# Substitutions in a minibinder against a STAS/SEC14 domain-containing protein

The target is a STAS/SEC14 domain-containing protein from Pseudomonadota.

Target sequence: MIDQPTTVELQATGVRFFSRGDETAFFGWIKSFPFVEQIEGHGRTLFMKVNSSAIDEDGLRELLALFRRYGVDMAQLVAFDREEFAEWFRRADAYWHNDIFGSSSTSHNT

Starting binder sequence: QEKLFKVPSDEELDEKYKGQPSFQKYYDFIDKLKENGRTEYTLSEIENQLSDYSKEIIEEVREFFEQQ

Predicted starting complex, target first:
Amino acid sequence: MIDQPTTVELQATGVRFFSRGDETAFFGWIKSFPFVEQIEGHGRTLFMKVNSSAIDEDGLRELLALFRRYGVDMAQLVAFDREEFAEWFRRADAYWHNDIFGSSSTSHNT
Amino acid sequence: QEKLFKVPSDEELDEKYKGQPSFQKYYDFIDKLKENGRTEYTLSEIENQLSDYSKEIIEEVREFFEQQ
Repeated sequence: MIDQPTTVELQATGVRFFSRGDETAFFGWIKSFPFVEQIEGHGRTLFMKVNSSAIDEDGLRELLALFRRYGVDMAQLVAFDREEFAEWFRRADAYWHNDIFGSSSTSHNT
Repeated sequence: QEKLFKVPSDEELDEKYKGQPSFQKYYDFIDKLKENGRTEYTLSEIENQLSDYSKEIIEEVREFFEQQ
């Protein structure tokens, strides 16, 4: 079976921790996720191995919040755009919509 | 009295810290220092660059440079 990506890799580049409590909260939050199998650091980037079949709506909402709080590139979360999440995840008025489903910032203006 | 500390290269950090998520933050500190284009700093100058961080974090970074 060549179309069974059970693991999705997410990358958090340049996350900054301004205090020890901040750092502890970040890693503690991620480690509480049952769908995160591994986290590794290489250079400026943290690599998270996510079991995509284990993530549910509540789990995806946790990722959205963490990524927003720590400035992680939210476009990666398009990997979890599935029919079972579509009613709420694709909503145009969601705080994450443009970062995940919108285009890159464009300097065109009138 | 004020010793100069050399800013490590990415290769030097990679050799010591590859695979360790708790050390990813040192690349961020190094990047902030490199923004000035300088390769050597006193501890006072390093602490000034990190003044937005807690005292515990500043102490950890100071120890990092003193161990280099």

Every structure and binding outcome here comes from computation rather than measurement.

## Mutant 1: Asp14Val + Tyr27Gly

Does Asp14Val + Tyr27Gly damage the interface?

Result: Yes, binding is predicted to suffer. In the starting design, binder Tyr27 rests against target Gly43 and Arg44, while Asp14 only grazes that glycine. The mutant cannot be placed reliably on the target. Glycine removes the ring and may loosen the helix, though the two effects are not separated. The starting design remains the template, the best design so far, on which the next mutant is built.

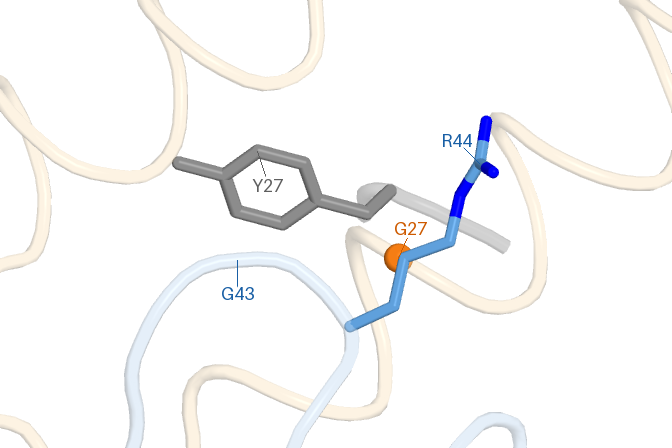
Tyr27Gly beside target Gly43 and Arg44, with the old side chain in gray, the new residue in orange and target residues in blue. The close-ups each come from a single predicted structure, whose polar contacts are dashed; the discussion ignores those that don't recur across predictions.

## Mutant 2: Ser54Phe

After Ser54Phe, does binding go down?

Result: Yes, predicted binding goes down. Ser54, in a binder loop, makes a backbone-to-backbone hydrogen bond with target Phe18 and lies against target Ser19. The mutant has no dependable binding mode, perhaps because a ring cannot fit where the backbones come so close.

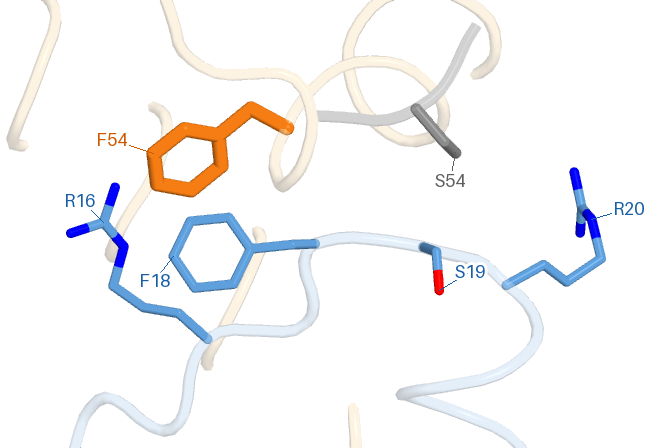
Ser54Phe laid onto the template's pose, with target Arg16, Phe18, Ser19 and Arg20.

## Mutant 3: Glu56Asp

If we make Glu56Asp, do we lose affinity?

Result: No, we gain predicted affinity, and this mutant becomes the template. Glu56, in binder helix 4, hardly reaches target Arg20. Asp56 packs against it and forms hydrogen bonds involving the backbone of each residue. The charge is unchanged, so the benefit probably comes from the closer fit of a shorter side chain.

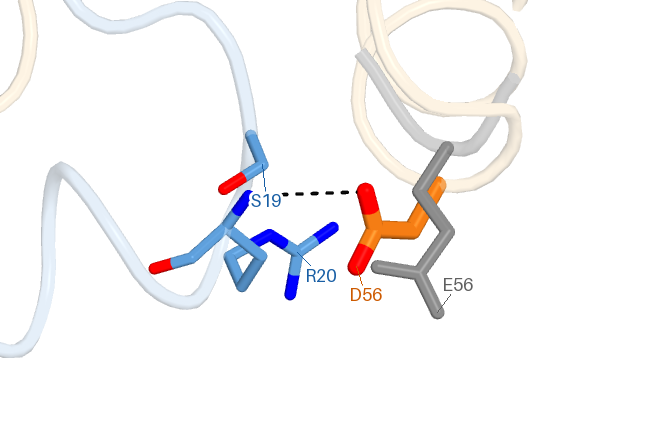
Glu56Asp with target Ser19 and Arg20.

## Mutant 4: Pro21Tyr + Ile57Ser

Does Pro21Tyr + Ile57Ser harm the interface?

Result: Yes, modelled binding suffers. Pro21, in binder helix 2, sits against target Phe27, Ile39 and Glu40, and binder Ile57 touches target Ser19. The mutant's placement is uncertain. Tyrosine may crowd the first site while serine gives up packing at the second, and either could account for the loss.

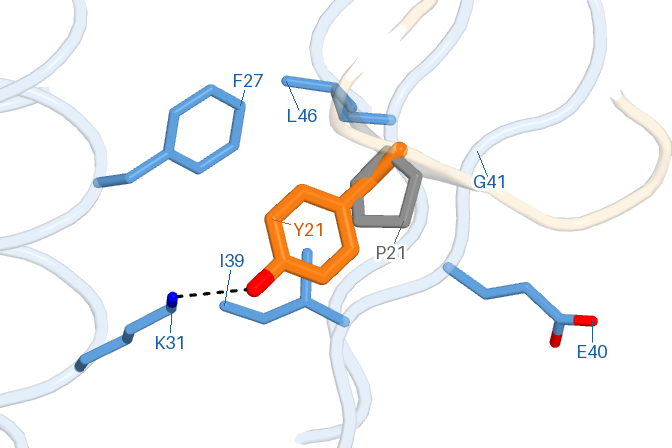
Pro21Tyr with target Phe27, Ile39, Glu40 and their neighbours.

## Mutant 5: Lys25Arg + Phe29Ala

After Lys25Arg + Phe29Ala, does binding drop?

Result: Yes, predicted binding drops steeply. Binder Lys25 forms a salt bridge with target Glu23, whereas binder Phe29 has no consistent target contact. No convincing complex emerges for the mutant. Arginine keeps the charge but changes its shape, and losing Phe29 might weaken the binder's own fold.

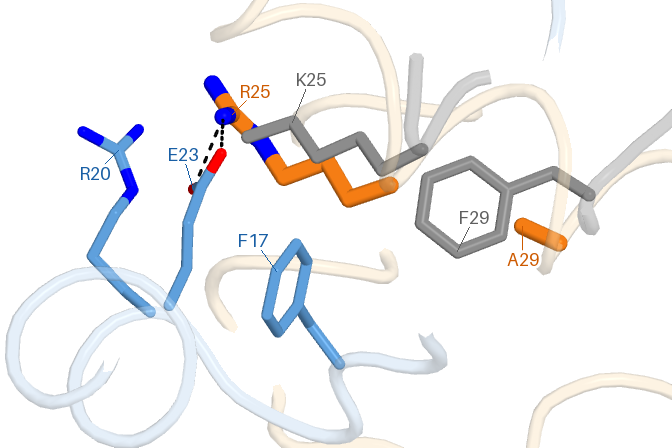
Lys25Arg + Phe29Ala with target Phe17, Arg20 and Glu23.

## Mutant 6: Lys25Tyr

If we make Lys25Tyr, do we lose affinity?

Result: Yes, computed affinity falls. The tyrosine packs against target Phe17 and Glu23 but cannot replace the lysine's salt bridge. Elsewhere, binder Ile57 gains contact with target Phe18, while binder Pro21 leaves target Glu40 and binder Gln24 loses its hydrogen bond to target Val15. The added packing apparently fails to repay these losses.

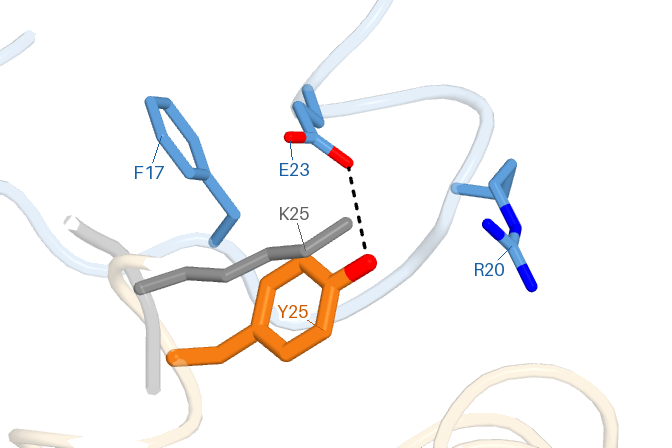
Lys25Tyr with target Phe17, Arg20 and Glu23.

## Mutant 7: Asp14Leu + Tyr27Glu

Does Asp14Leu + Tyr27Glu damage the interface?

Result: Yes, binding is expected to suffer badly. Binder Asp14 is marginal to the interface, while Tyr27 covers target Gly43 and Arg44. Glutamate could in principle pair with that arginine, yet the mutant finds no reliable position. As in mutant 1, losing the ring is a plausible cause, but both mutants also replace Asp14.

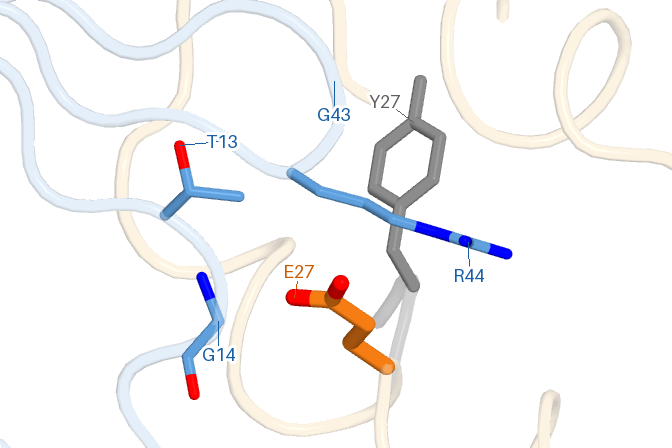
Tyr27Glu with target Thr13, Gly14, Gly43 and Arg44.

## Mutant 8: Ser54Tyr

After Ser54Tyr, does binding go down?

Result: Yes, predicted binding goes far down. The template pairs the backbone of Ser54 with that of target Phe18, whereas the mutant has no clear placement. Both aromatic replacements fare poorly on their own, which suggests that this loop position has little room.

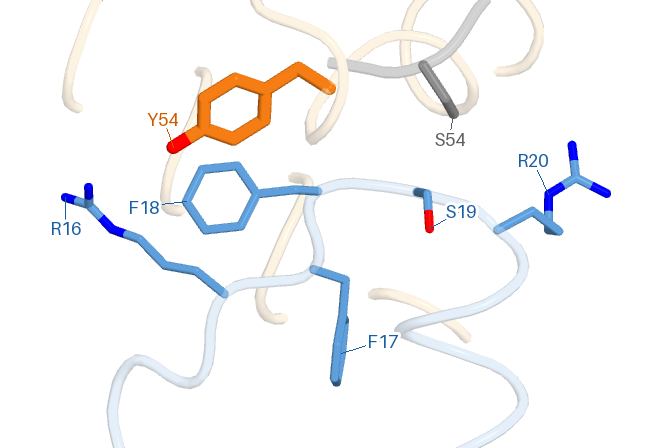
Ser54Tyr laid onto the template's pose, with target Arg16 through Arg20.

## Mutant 9: Tyr27Thr + Asp56Leu

If we make Tyr27Thr + Asp56Leu, do we lose affinity?

Result: Yes, predicted affinity falls sharply. The binder gives up both the ring that lies on target Gly43 and Arg44 and the aspartate that engages target Arg20. The new complex is too uncertain to read. Threonine offers less packing surface and leucine's side chain cannot hydrogen bond, so both sites may be weakened.

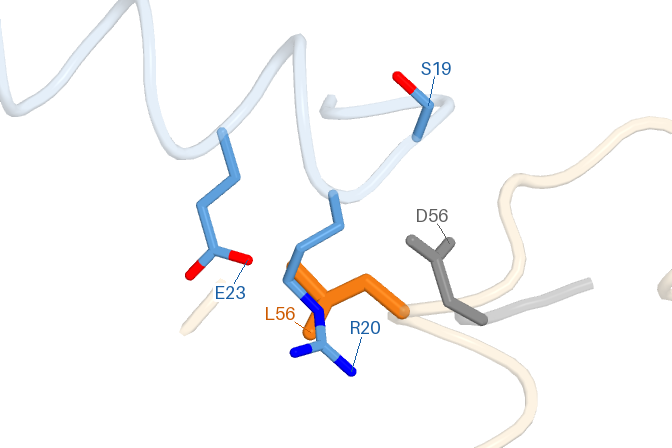
Asp56Leu laid onto the template's pose, with target Ser19, Arg20 and Glu23.

## Mutant 10: Pro21Ile

Does Pro21Ile harm the interface?

Result: Yes, modelled binding suffers. Isoleucine retains proline's contacts with target Phe27 and Ile39 but misses Glu40. Binder Gln24 also comes away from target Leu46, while binder Phe23 meets target Gly43. These changes suggest that helix 2 shifts, and that hydrophobic character alone is not enough at position 21.

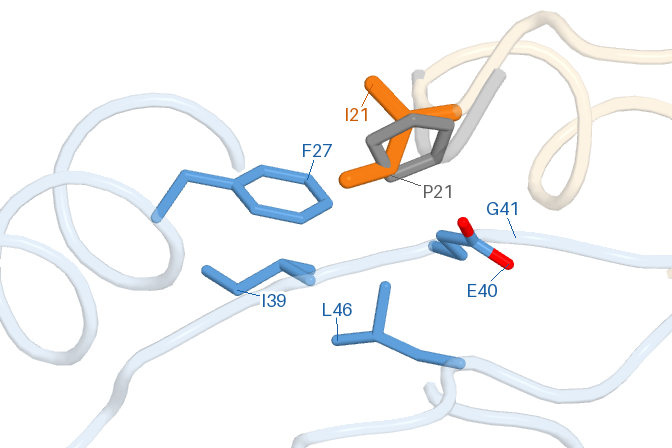
Pro21Ile with target Phe27, Ile39, Glu40, Gly41 and Leu46.

## Mutant 11: Tyr53Val + Ile57Thr

After Tyr53Val + Ile57Thr, does binding weaken?

Result: Yes, it is predicted to weaken greatly. Tyr53, in a binder loop, lies against target Phe17 and Phe18, and binder Ile57 meets the adjacent target Ser19. The mutant yields no trustworthy complex. Both replacements are smaller and probably cover this target loop less well, though their separate costs are unknown.

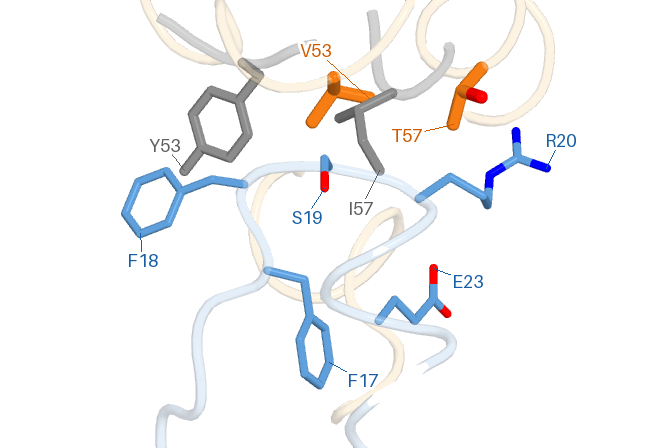
Tyr53Val + Ile57Thr laid onto the template's pose, with target Phe17 through Arg20 and Glu23.

## Mutant 12: Pro21Glu + Asp56Glu

If we make Pro21Glu + Asp56Glu, do we lose affinity?

Result: Yes, expected affinity falls. In the template, Pro21 touches target Phe27, Ile39 and Glu40, and Asp56 holds target Arg20. The mutant's contacts cannot be assigned with confidence. Asp56Glu reverses the helpful change in mutant 3 and could explain the decline by itself, so we learn little about Pro21Glu.

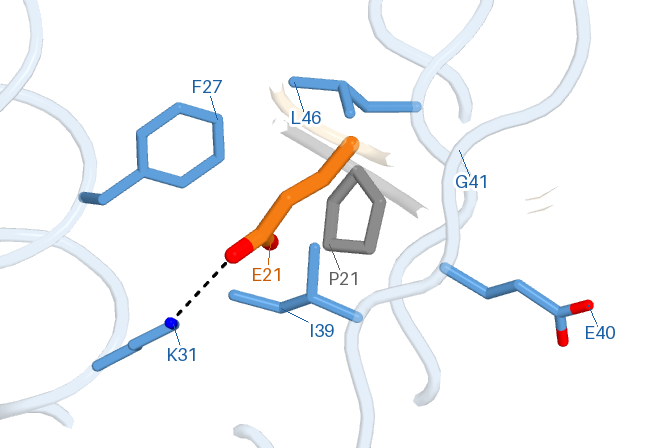
Pro21Glu with target Phe27, Lys31, Ile39 and their neighbours.

## Mutant 13: Phe23Ser + Gln24Leu

Does Phe23Ser + Gln24Leu damage the interface?

Result: No, predicted binding benefits greatly, and this mutant becomes the template. Binder Gln24 hydrogen bonds to the backbone of target Val15 and touches target Arg44 and Leu46. Leucine gives up the hydrogen bond but stays on Leu46, which binder Pro21 now reaches too. Binder Phe23 has no stable target contact, and the serine replacing it just brushes target Gly41 and Gly43.

A nonpolar side chain on target Leu46, with a small neighbour facing the glycines, may let helix 2 settle more snugly. The credit belongs to the pair, since neither substitution is tested alone.

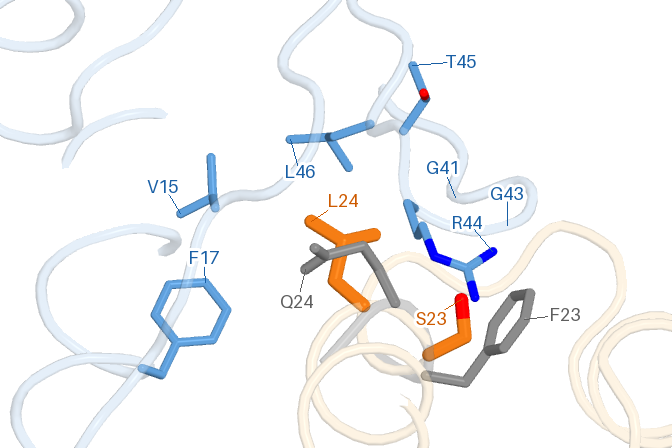
Phe23Ser + Gln24Leu with target Val15, Gly41, Gly43, Leu46 and their neighbours.

## Mutant 14: Pro21Glu + Glu60Asp

After Pro21Glu + Glu60Asp, does binding go down?

Result: No, predicted binding goes up instead, giving a new template. Binder Glu21 stays on target Phe27 and trades proline's other contacts for a salt bridge with target Lys31. Binder Asp60, like the glutamate before it, pairs with target Arg20 while lying near the negative charge of target Glu23.

Binder Ser23 now packs against target Gly41 and hydrogen bonds to the backbone of target Gly43, and binder Leu24 reaches target Arg44. The new salt bridge and closer seating may explain the gain, but Asp60 could contribute. Compared with mutant 12, Pro21Glu has both a different partner and a different template.

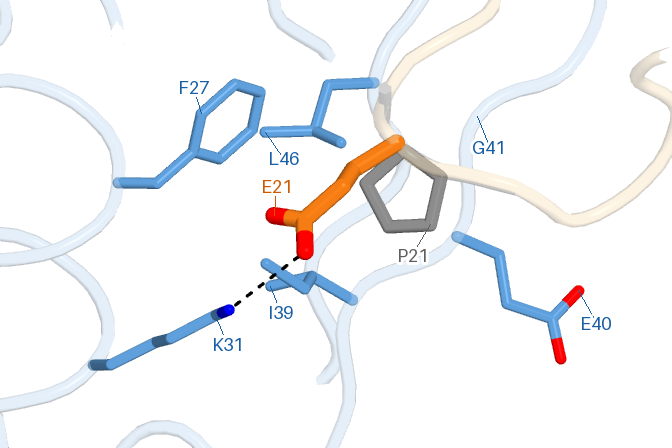
Pro21Glu with target Phe27, Lys31, Leu46 and their neighbours.

## Mutant 15: Lys25Arg

If we make Lys25Arg alone, do we lose affinity?

Result: Yes, computed affinity falls. Like lysine, arginine forms a salt bridge with target Glu23 and sits near positively charged target Arg20. Around it, target Phe17 gains contact with binder Leu24 but loses binder Tyr53, and binder Asp56 loses its backbone hydrogen bond to target Arg20. The bulkier charged group may disturb its neighbours, so matching the charge seems insufficient.

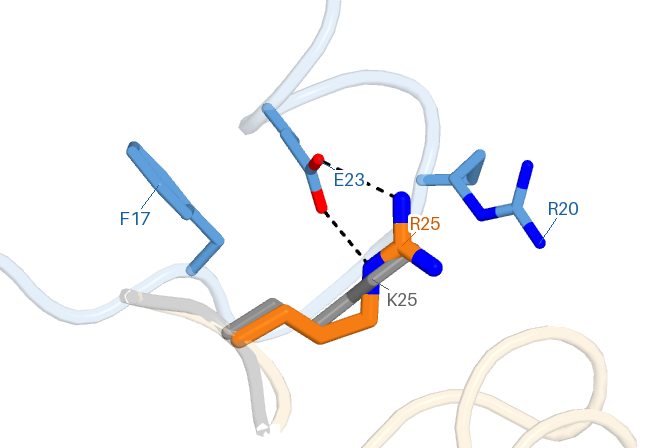
Lys25Arg with target Phe17, Arg20 and Glu23.

## Mutant 16: Asp10Ser + Leu24Asp

Does Asp10Ser + Leu24Asp harm the interface?

Result: Yes, modelled binding suffers severely. Asp10, in binder helix 1, forms a salt bridge with target Arg44, and binder Leu24 nestles against target Arg44, Thr45 and Leu46. The mutant has no well-defined position. Serine removes a complementary charge, while aspartate would probably be costly to bury against a leucine. Either or both may be responsible.

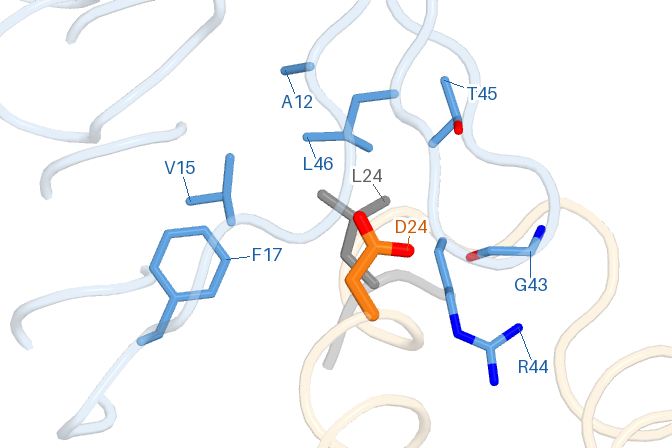
Leu24Asp with target Val15, Arg44, Thr45, Leu46 and their neighbours.

## Mutant 17: Lys18Ser + Asp28Tyr

After Lys18Ser + Asp28Tyr, does binding drop?

Result: Yes, predicted binding drops a long way. At binder loop position 18, packing against target His42 gives way to a hydrogen bond. Binder Tyr28 still lies against target Arg16, but a hydrogen bond replaces the aspartate's salt bridge. Losing that charge pair is a reasonable explanation, although Lys18Ser cannot be excluded.

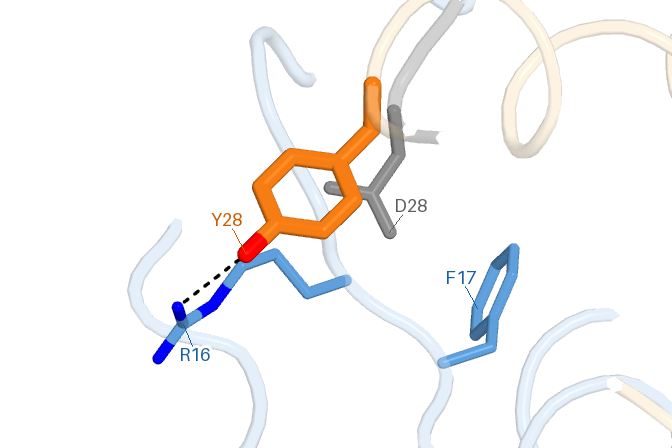
Asp28Tyr with target Arg16 and Phe17.

## Mutant 18: Glu21Asp + Asp60Phe

If we make Glu21Asp + Asp60Phe, do we lose affinity?

Result: Yes, predicted affinity falls heavily. Binder Asp21 keeps the contacts with target Lys31 and Phe27 and adds Ile39. Binder Phe60 loses the salt bridge with target Arg20 and finds no lasting contact. Binder Asp28 gains a hydrogen bond to the backbone of target Phe17, but binder Ser23, Leu24 and Tyr53 each lose some packing. The missing charge at position 60 is a likely cause, though the shorter Asp21 may also displace helix 2.

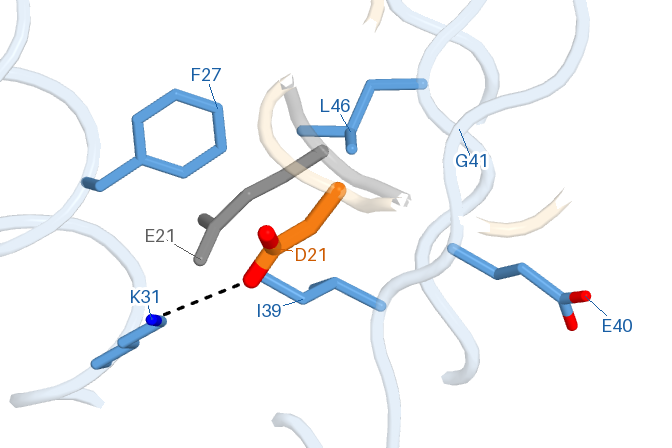
Glu21Asp with target Phe27, Lys31, Ile39 and their neighbours.

## Pro21Glu + Phe23Ser + Gln24Leu + Glu56Asp + Glu60Asp

Mutant 14, which carries these substitutions, is the best design overall. Its interface is modelled with confidence, and it is predicted to bind far better than the starting design.

Final binder sequence: QEKLFKVPSDEELDEKYKGQESSLKYYDFIDKLKENGRTEYTLSEIENQLSDYSKDIIEDVREFFEQQ

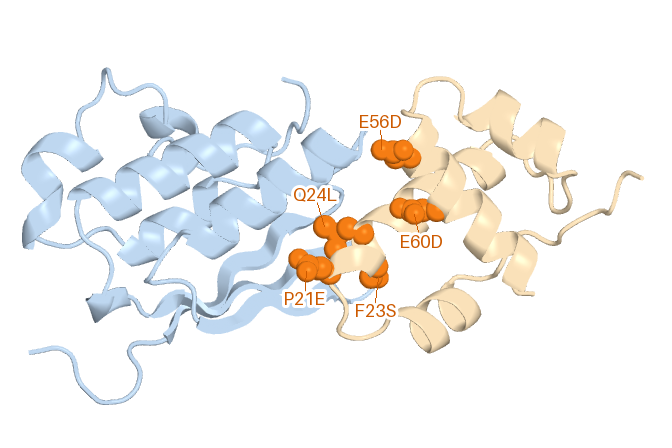
The whole final complex, with the target in pale blue, the binder in pale orange and side chains that differ from the start as orange spheres.

## What this target wants from a binder

The predictions favor a helix seated closely against the target stretch from Gly41 to Leu46. On the binder, that means a small polar Ser23 together with a nonpolar Leu24, and the Tyr27 ring over target Gly43 and Arg44. Binder Gly19 and Gln20 add backbone hydrogen bonds to target Gly41. Along the target loop from Phe17 to Ser19, the favored binder has an aromatic Tyr53, a small Ser54 and a hydrophobic Ile57.

They also favor complementary charges around these patches. Binder Asp10 and Asp31 face target Arg44, binder Asp28 faces target Arg16, binder Glu21 faces target Lys31, and binder Asp56 and Asp60 face target Arg20. Binder Lys25 supplies the positive partner for target Glu23.

The clearest predicted preferences come from single substitutions in the binder: aspartate over glutamate at 56, lysine over arginine or tyrosine at 25, proline over isoleucine at 21, and serine over phenylalanine or tyrosine at 54. Paired substitutions argue more tentatively against placing a charge at 24, removing the rings at 27, 29 or 53, shrinking Ile57, or giving up the acids at 10, 28 and 60.